# Nanobody Swaps Against a Cro/Cl Family Transcriptional Regulator

The target is a Cro/Cl family transcriptional regulator from Aeromonas, and the binder is a nanobody; both are numbered sequentially along the chains shown.

Target: MKKNDAIQFFGGSNALARALGAAKSTVSEWPEVIPEKFAARIHFVSGEKLDFCLEDYRPEQHETQQAA

Starting nanobody: QVQLVESGGGSVQPGGSLRLSCVVSGYISSILHVGWFRQVPGKGLEWVSGIYTGDGDTYYADSVKGRFTISQDNAKNTVYLQMNSLKPEDTAMYYCAAAVDRPHPRSLRFYWGKGTQVTVSS

Predicted complex (target, then binder):
Amino acid sequence: MKKNDAIQFFGGSNALARALGAAKSTVSEWPEVIPEKFAARIHFVSGEKLDFCLEDYRPEQHETQQAA
Amino acid sequence: QVQLVESGGGSVQPGGSLRLSCVVSGYISSILHVGWFRQVPGKGLEWVSGIYTGDGDTYYADSVKGRFTISQDNAKNTVYLQMNSLKPEDTAMYYCAAAVDRPHPRSLRFYWGKGTQVTVSS
Repeated sequence: MKKNDAIQFFGGSNALARALGAAKSTVSEWPEVIPEKFAARIHFVSGEKLDFCLEDYRPEQHETQQAA
Repeated sequence: QVQLVESGGGSVQPGGSLRLSCVVSGYISSILHVGWFRQVPGKGLEWVSGIYTGDGDTYYADSVKGRFTISQDNAKNTVYLQMNSLKPEDTAMYYCAAAVDRPHPRSLRFYWGKGTQVTVSS
């Protein structure tokens, strides 16, 4: 989930922070791709209106067998 | 299948308190978020509070922060919303909801309770 997509959905960074009950500085500190914990939270807060794909956040699922 | 059953709604005067309960059953280990939404007729659905089940982190909408407290009792599979200092604008139908990790394709899916009415009026 991209930060700009969430910002546009809620109508601004301050509105996004209010919708999450989070501090404004927390939102401003996010990278372009929102961390998994907050992305899942945003999806929950949006009532499923913002897409969230848990598989996109699990790169360790690609590192299953670094076998010898 | 996840099932959510709310209770504890009612009528109170401004400044009063209520505690809502949400009993959760089914796929409990796959639930990532449980929380509360509310709907005032004509205003749409508003998120109120949630718990991230991974670490128990709680979070609140700005409009209720400091007045409402969400908690969970894992032994009873129950999530509570303690509502203090209630205001007339808190009047709404309150819904318990869960976002559940479901496979193929892996996604978070919402399950909703039937709702419980909270009315704050003189």

Structures and binding effects alike are computed, the effects by scoring model-built interfaces, and nothing here is measured.

## Round 1: Asp55Ser

What does Asp55Ser, in CDR2 of the starting nanobody, do to predicted binding?

Prediction: predicted affinity is lower, so the starting design remains the running best. Neither version has a reliably modelled interface, so no contact can explain the drop. The swap does remove a negative charge, which may matter against a target surface that carries lysines and arginines.

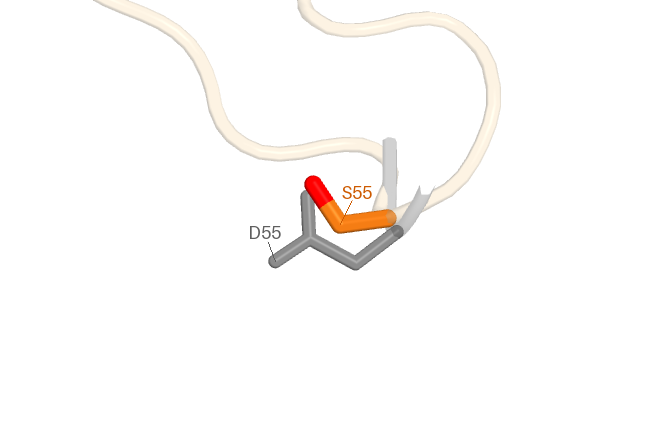
Asp55Ser, with the old side chain gray, the new one orange and any target residues blue; the old binder is laid onto the new pose, and no target residue is close enough to be drawn. Here and below, any dashes link polar atoms that lie close in one sampled model; a bond that most other predictions lack is treated as absent in the text.

## Round 2: Asp55Thr/Tyr59Glu/Ala97Gln

Two CDR2 positions and one in CDR3 change together: Asp55Thr/Tyr59Glu/Ala97Gln. Is the result a stronger or a weaker binder?

Prediction: it is expected to be a weaker binder, and the starting design is kept. The interface is again not modelled reliably before or after, so the contacts offer no reason. Nor can the three swaps be told apart, though Asp55 has now been replaced by two small polar residues without a predicted gain.

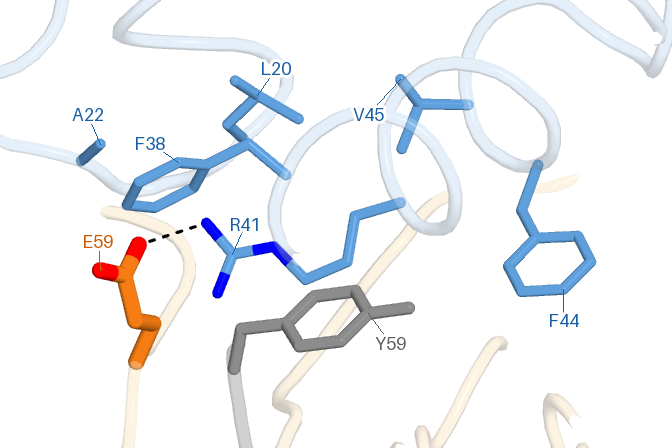
Tyr59Glu, with target residues including Arg41, Phe44 and Val45.

## Round 3: His33Asp/Val34Ile/Phe110Leu

Now two CDR1 swaps join one in CDR3: His33Asp/Val34Ile/Phe110Leu. Which way does the prediction move?

Prediction: the modelled interaction gets stronger, and this triple variant becomes the running best. It is also the first design with an interface modelled confidently enough to read. The binder's Leu110 sits against target His43, Phe44, Gly47 and Glu48, and its backbone hydrogen-bonds to Glu48. Asp33 lies against Ala40 and Phe44, while Ile34 only grazes Phe44. A compact nonpolar Leu probably suits the Phe44 surface, but the three swaps are not separated.

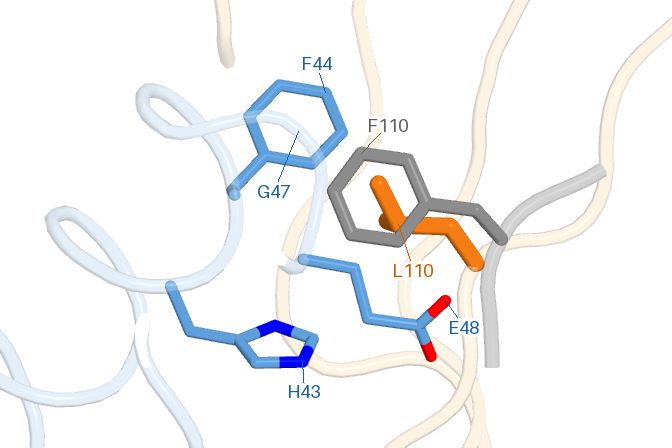
Phe110Leu, with target residues His43, Phe44, Gly47 and Glu48.

## Round 4: Ile34Pro/Arg106Ser

Take the running best and apply Ile34Pro in CDR1 and Arg106Ser in CDR3. What follows?

Prediction: predicted affinity falls sharply, and the running best is unchanged. Before the swaps, the binder's Arg106 lies along target Leu54 and Glu55, and its side chain hydrogen-bonds to the backbone of Arg58; Ile34 has only a light touch on Phe44. Afterwards no dependable interface remains. Ser is too short and uncharged to replace Arg, and Pro restricts the backbone, so either swap could be responsible.

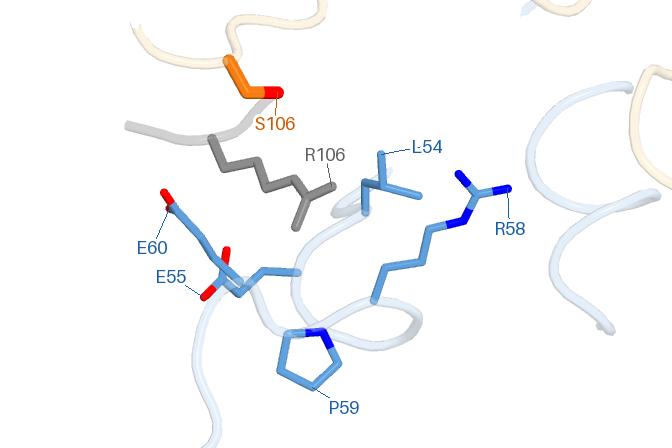
Arg106Ser, laid onto the earlier design's pose, with target residues including Leu54, Glu55 and Arg58.

## Round 5: Asp101Leu/Ser107Arg

Both swaps fall in CDR3: Asp101Leu/Ser107Arg. Does the modelled interaction strengthen or weaken?

Prediction: it gets stronger, and the pair is carried forward as the running best. Position 101 touches target Leu54 both before and after, but a nonpolar Leu is likely a better partner for it than a charged Asp. Position 107, previously without a steady contact, now reaches Cys53 through Arg. Nearby, the binder's Arg106 gains a salt bridge with Glu55 and a backbone-to-backbone hydrogen bond with Leu54, and Leu108 meets Ala40. Credit belongs to the pair, not to either swap alone.

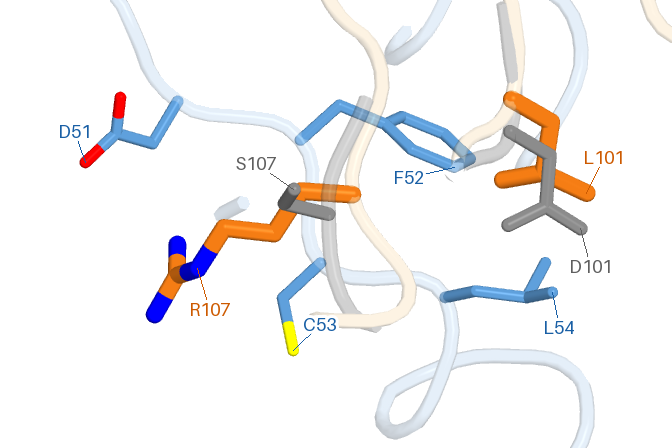
Asp101Leu/Ser107Arg, with target residues Asp51, Phe52, Cys53 and Leu54.

## Round 6: Ser30Gly/Arg107Gly

Ser30Gly in CDR1 comes with Arg107Gly in CDR3, which strips the side chain just placed at 107. How much does that cost?

Prediction: almost nothing, as predicted affinity is about level with the running best, which stays in place. Position 30 has no steady target contact in either version. Gly107 gives up the contact with target Cys53 and merely brushes Leu54, and two backbone hydrogen bonds, from the binder's Arg106 to Leu54 and from Leu108 to Phe52, disappear. The contacts alone would suggest a loss, so they do not explain the tie.

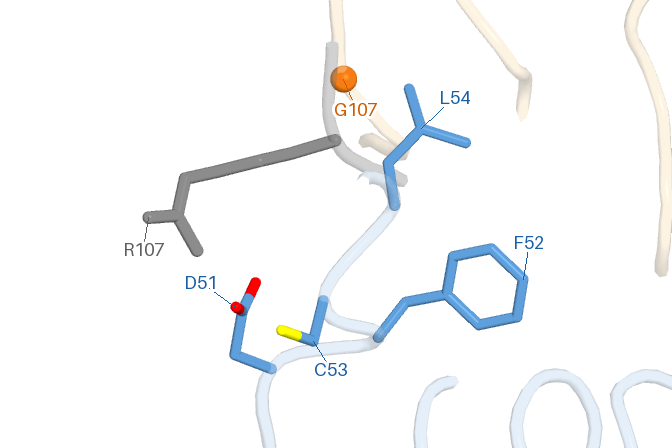
Arg107Gly, with target residues Asp51, Phe52, Cys53 and Leu54.

## Round 7: Leu32Trp/Arg109Gln/Leu110Tyr

One CDR1 swap and two in CDR3 make Leu32Trp/Arg109Gln/Leu110Tyr. What becomes of the running best's interface?

Prediction: the variant is expected to be a much weaker binder, and it is not carried forward. The binder's Leu110 had rested on target Phe44, Gly47 and Glu48, with a backbone hydrogen bond to Glu48, while Leu32 and Arg109 made only light contacts. None of this is reliably modelled afterwards. The larger Trp and Tyr may fit poorly, but the round does not say which swap does the damage.

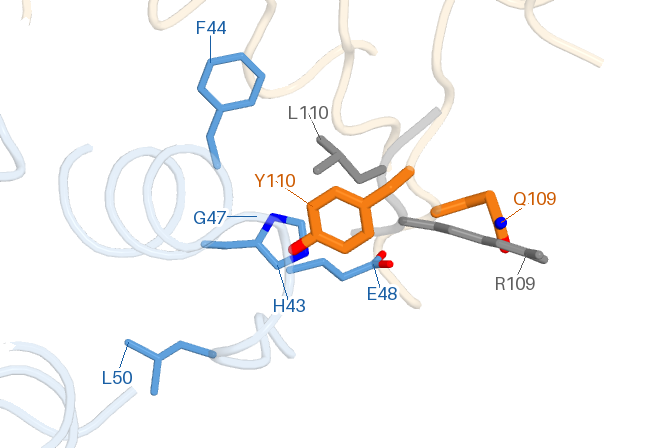
Arg109Gln/Leu110Tyr, laid onto the earlier design's pose, with target residues including His43, Phe44 and Glu48.

## Round 8: Leu32Tyr/Asp33Ile

Two neighbours in CDR1 change: Leu32Tyr/Asp33Ile. Is predicted affinity higher or lower?

Prediction: higher, and this variant is the new running best. The binder's Tyr32 now lies firmly against target Phe52, where Leu32 had only skimmed it and Ala40. Ile33 keeps the contacts with Ala40 and Phe44, which a nonpolar side chain should suit better than a charged one. The gain comes despite losing a salt bridge between the binder's Asp57 and Arg41, and Phe37's contact with Gly47. The two swaps share the credit.

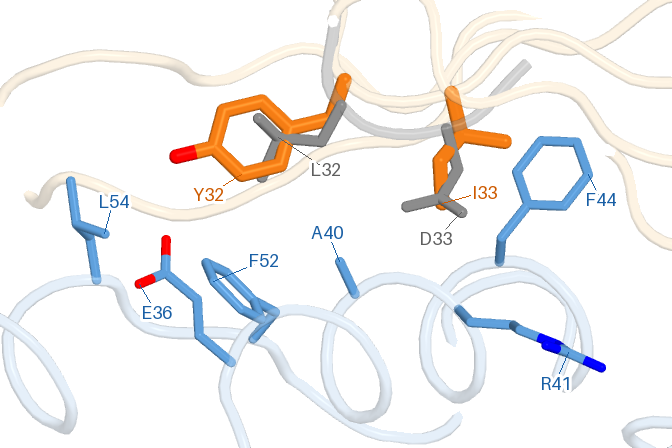
Leu32Tyr/Asp33Ile, with target residues including Ala40, Phe44 and Phe52.

## Round 9: Asp55Ser/Leu110Tyr

Asp55Ser returns in CDR2, this time beside Leu110Tyr in CDR3. What changes now that an interface can be read?

Prediction: predicted affinity is far lower, and the running best holds. In that design the binder's Asp55 forms a salt bridge with target Lys37, which uncharged Ser cannot make. Leu110 contacts Phe44, Gly47 and Glu48. Neither position has a dependable contact after the swaps. Losing the charge pair is a likely part of the cost, but Leu110Tyr changes at the same time.

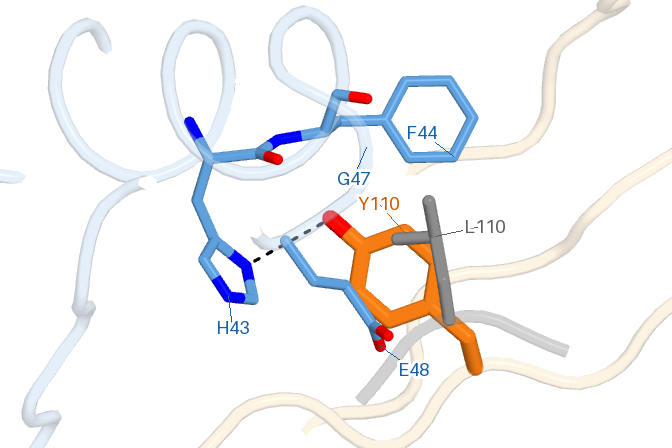
Leu110Tyr, with target residues His43, Phe44, Gly47 and Glu48.

## Round 10: Tyr27Met/Tyr59Asp/Ala99Tyr

One swap lands in each CDR: Tyr27Met/Tyr59Asp/Ala99Tyr. Do they help?

Prediction: no, the modelled interaction gets much weaker, and the running best stays. Yet new contacts appear. The binder's Asp59 forms salt bridges with target Lys37 and Arg41, and Tyr99 hydrogen-bonds to the backbone of Ala40. The whole pose shifts, however: Tyr32 leaves Phe52 for Glu36 and Arg58, and Ile33 loses both Ala40 and Phe44. The added polar contacts presumably do not repay the lost nonpolar ones. Position 27 makes no steady contact either way.

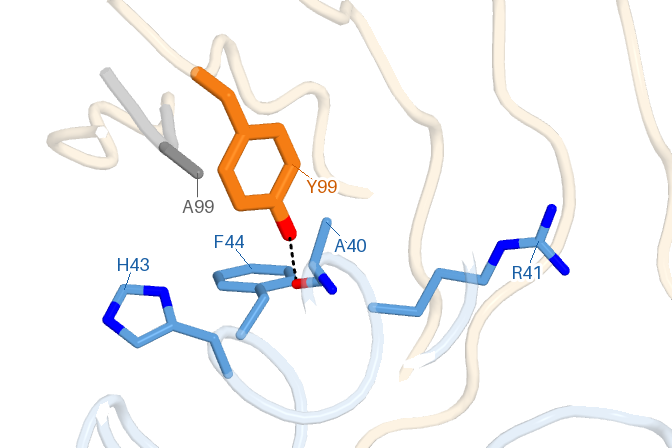
Ala99Tyr, with target residues Ala40, Arg41, His43 and Phe44.

## Round 11: His104Arg/Arg106Gly

In CDR3, His104Arg adds a long charged side chain while Arg106Gly removes one. Where does the balance fall?

Prediction: predicted affinity is essentially unchanged, and the running best is retained. Gly106 loses the side-chain contacts with target Leu54, Glu55 and Arg58 but keeps the backbone-to-backbone hydrogen bond with Leu54. Arg104 just reaches His62. Arg107's salt bridge with Asp51 goes, while the backbone of Leu108 gains a hydrogen bond to His43. The preserved backbone bond may help to hold the level, though the paired swap leaves that open.

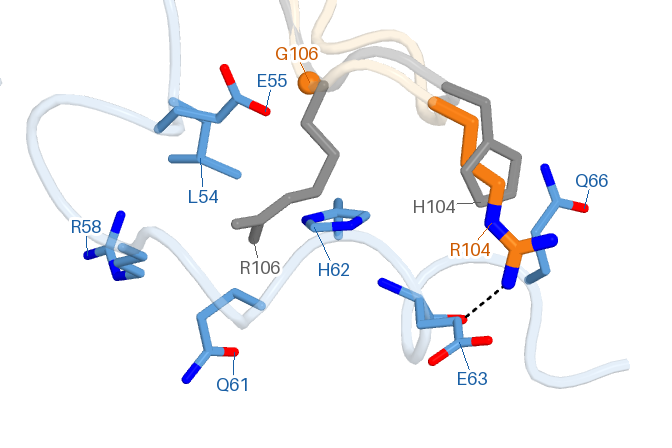
His104Arg/Arg106Gly, with target residues including Leu54, Glu55, Arg58 and His62.

## Round 12: Leu101Ile/Arg109Val/Leu110Ser

Three CDR3 positions change: Leu101Ile/Arg109Val/Leu110Ser. Can these smaller side chains hold the interface?

Prediction: the variant is expected to be a far weaker binder, and the running best is kept. The binder's Ile101 only grazes target Leu54, which Leu101 had covered properly. Ser110 keeps Phe44 and the backbone hydrogen bond to Glu48, and even adds another bond to Glu48, but loses Gly47. Val109 touches as lightly as Arg109 did. Tyr32 also leaves Phe52. Reduced nonpolar contact is a plausible cause, with no single swap isolated.

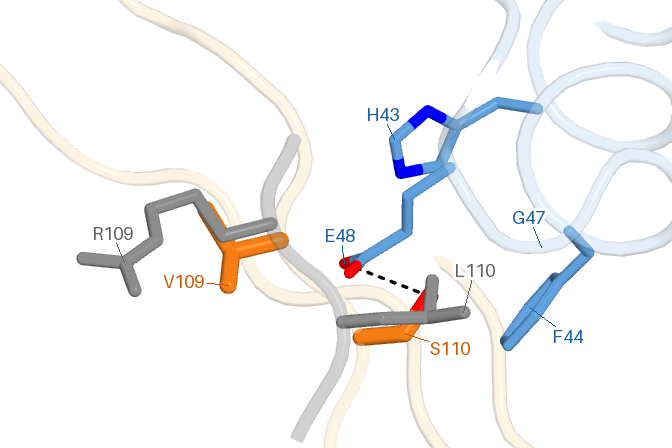
Arg109Val/Leu110Ser, with target residues His43, Phe44, Gly47 and Glu48.

## Round 13: Ile33Tyr/Ala98Met

Ile33Tyr in CDR1 and Ala98Met in CDR3 both enlarge a side chain. What does the extra bulk do?

Prediction: predicted affinity drops steeply, and neither swap is carried forward. In the running best, the binder's Ile33 rests on target Ala40 and Phe44, and Ala98 lightly meets Phe44. The variant has no trustworthy interface. Crowding around Phe44 is a reasonable inference, but the two swaps cannot be separated.

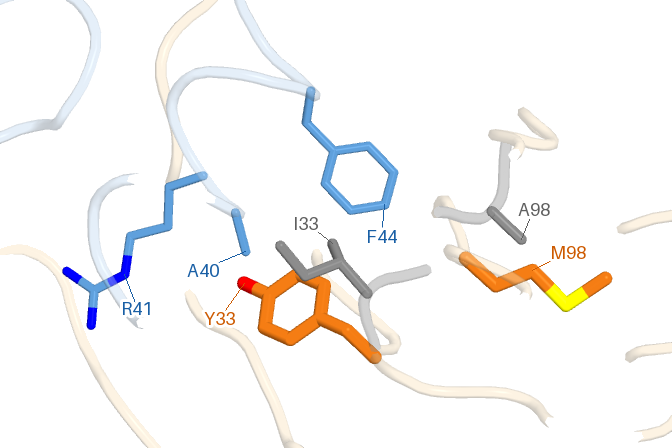
Ile33Tyr/Ala98Met, with target residues Ala40, Arg41 and Phe44.

## Round 14: Tyr32Trp/Leu108Val

Tyr32Trp in CDR1 exchanges one aromatic for another, and Leu108Val in CDR3 trims a nonpolar side chain. Are such mild swaps tolerated?

Prediction: they are not; the modelled interaction becomes far weaker, and the running best stands. Most contacts survive on paper. The binder's Trp32 still covers target Phe52 and adds Leu54, and Val108 keeps His43 and Phe52 but loses Ala40. That one lost contact hardly accounts for so large a fall, so the cause remains unclear.

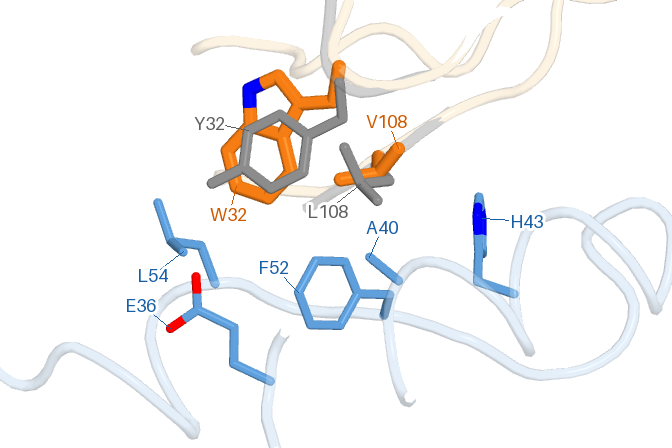
Tyr32Trp/Leu108Val, with target residues including Ala40, His43, Phe52 and Leu54.

## Round 15: Gly50Tyr

A single CDR2 swap, Gly50Tyr, puts a large aromatic side chain where there was none. What does it do?

Prediction: predicted affinity rises, and Gly50Tyr joins the running best. Gly50 had no steady target contact; the binder's Tyr50 hydrogen-bonds to target Arg41 and lies against Arg41, Phe44 and Val45. Tyr59 also gains a hydrogen bond to Lys37, while Trp47 loses Phe44 and Asp57 loses a contact with Lys37. Tyr offers both an aromatic face and a polar group, which likely suits this mixed patch. As the only swap, it earns the credit.

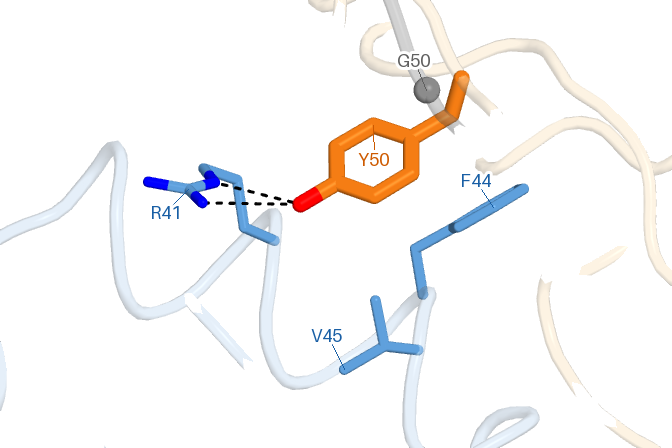
Gly50Tyr, with target residues Arg41, Phe44 and Val45.

## Round 16: His104Arg

His104Arg in CDR3 is now tried alone. Does a positive charge here matter?

Prediction: hardly, with predicted affinity about the same and the running best left as it was. Neither the binder's His104 nor Arg104 has a steady target contact, which fits the flat result.

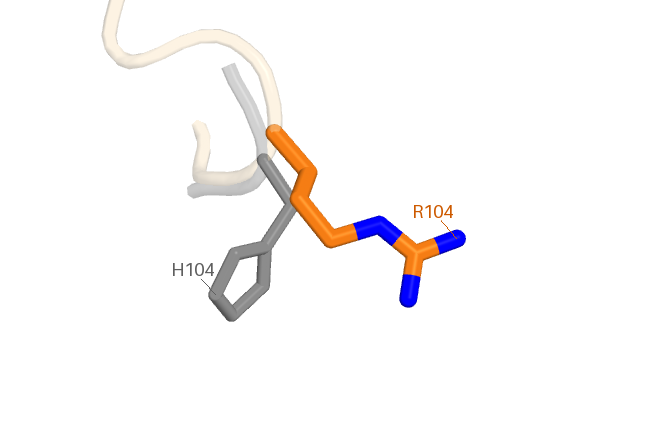
His104Arg, with no target residue close enough to be drawn.

## Round 17: Ile33Asp/Tyr50Gly

Ile33Asp in CDR1 and Tyr50Gly in CDR2 restore residues that earlier running bests carried. What is the effect?

Prediction: the double swap is expected to be a weaker binder, so Ile33 and Tyr50 stay. The binder's Asp33 keeps target Phe44 but loses Ala40 and Arg41. Gly50 gives up the hydrogen bond to Arg41 and all but a faint touch on Phe44. Asp57 regains a salt bridge with Arg41, evidently without making up the difference. Less nonpolar and aromatic contact is the likely reason.

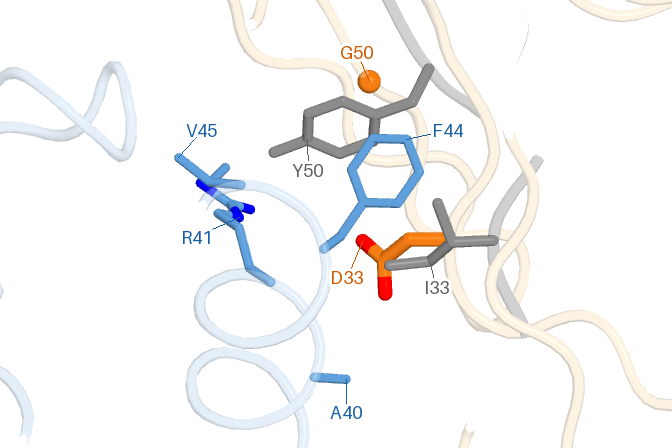
Ile33Asp/Tyr50Gly, with target residues Ala40, Arg41, Phe44 and Val45.

## Round 18: Arg109Trp

Arg109Trp is a lone CDR3 swap at a position that only lightly meets the target. Is there room for Trp?

Prediction: apparently not, since predicted affinity falls by a large margin and the running best is unchanged. The binder's Arg109 has slight contacts with target His43 and Glu48, and with Trp no reliable interface is modelled. Trp's bulk and lack of charge may both count against it here.

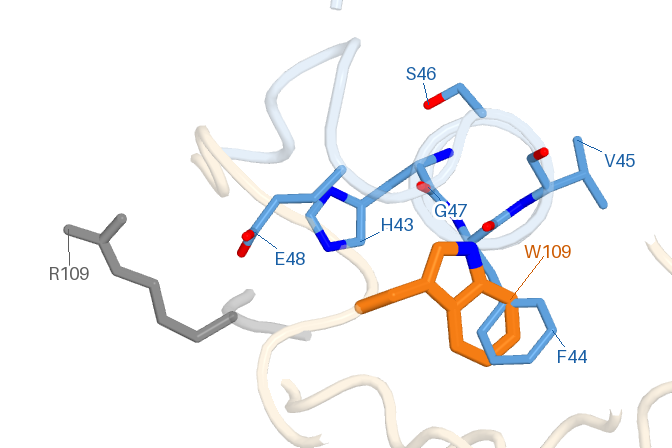
Arg109Trp, laid onto the earlier design's pose, with target residues including His43, Phe44 and Glu48.

## Round 19: Ala98Trp/Arg106Tyr/Arg107Gly

Three CDR3 swaps come together: Ala98Trp/Arg106Tyr/Arg107Gly. What happens when both arginines go?

Prediction: the modelled interaction gets weaker, and the running best is kept. The binder's Tyr106 retains the backbone-to-backbone hydrogen bond with target Leu54 but loses the salt bridge with Glu55 and the contacts with Arg58 and Glu60. Gly107 loses the salt bridge with Asp51. Trp98 has no steady contact. Removing two positive charges that face acidic residues is a likely factor, though Ala98Trp may contribute.

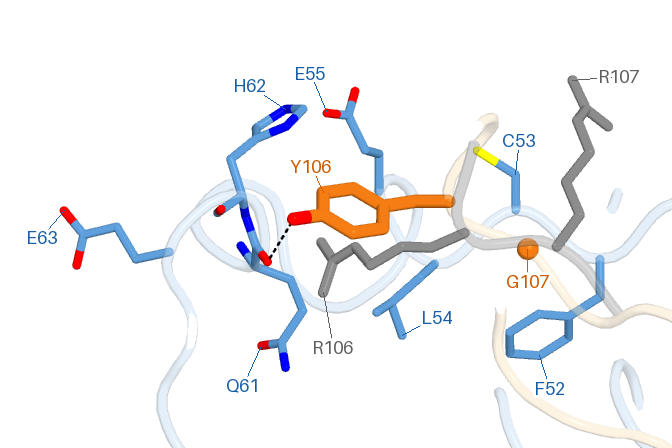
Arg106Tyr/Arg107Gly, with target residues including Asp-free neighbours Cys53, Leu54 and Glu55.

## What this target wants from a binder

The best design overall is the running best from Gly50Tyr. It differs from the start by Leu32Tyr/His33Ile/Val34Ile/Gly50Tyr/Asp101Leu/Ser107Arg/Phe110Leu, and its predicted affinity is far higher.

Final nanobody: QVQLVESGGGSVQPGGSLRLSCVVSGYISSIYIIGWFRQVPGKGLEWVSYIYTGDGDTYYADSVKGRFTISQDNAKNTVYLQMNSLKPEDTAMYYCAAAVLRPHPRRLRLYWGKGTQVTVSS

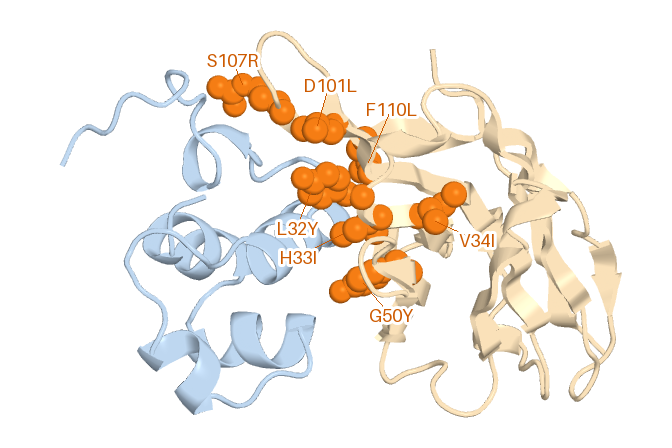
The whole final complex, with the target pale blue, the binder pale orange and the side chains that differ from the start as orange spheres.

The predictions favor a nonpolar core around target Ala40, Phe44, Phe52 and Leu54. Binder position 33 favors Ile over Asp or Tyr, and 110 favors Leu, since Tyr and Ser both accompany large predicted losses. Leu at 101 and 108 and Tyr at 32 also look well suited. Most of this evidence comes from combined swaps.

Around Lys37 and Arg41, the predictions favor Tyr at 50, the clearest single gain, along with Tyr at 59 and an acidic Asp at 55. Near Asp51 and Glu55, Arg at 107 and 106 offers matching charge, but neither looks essential: each was replaced by Gly, alongside another swap, at little predicted cost.

What to avoid, on these predictions, is Trp at 109, small polar residues at 55, and extra bulk at 33 or 110. Position 104 seems free to vary. A new contact is not enough by itself if the pose shifts and the nonpolar core is lost.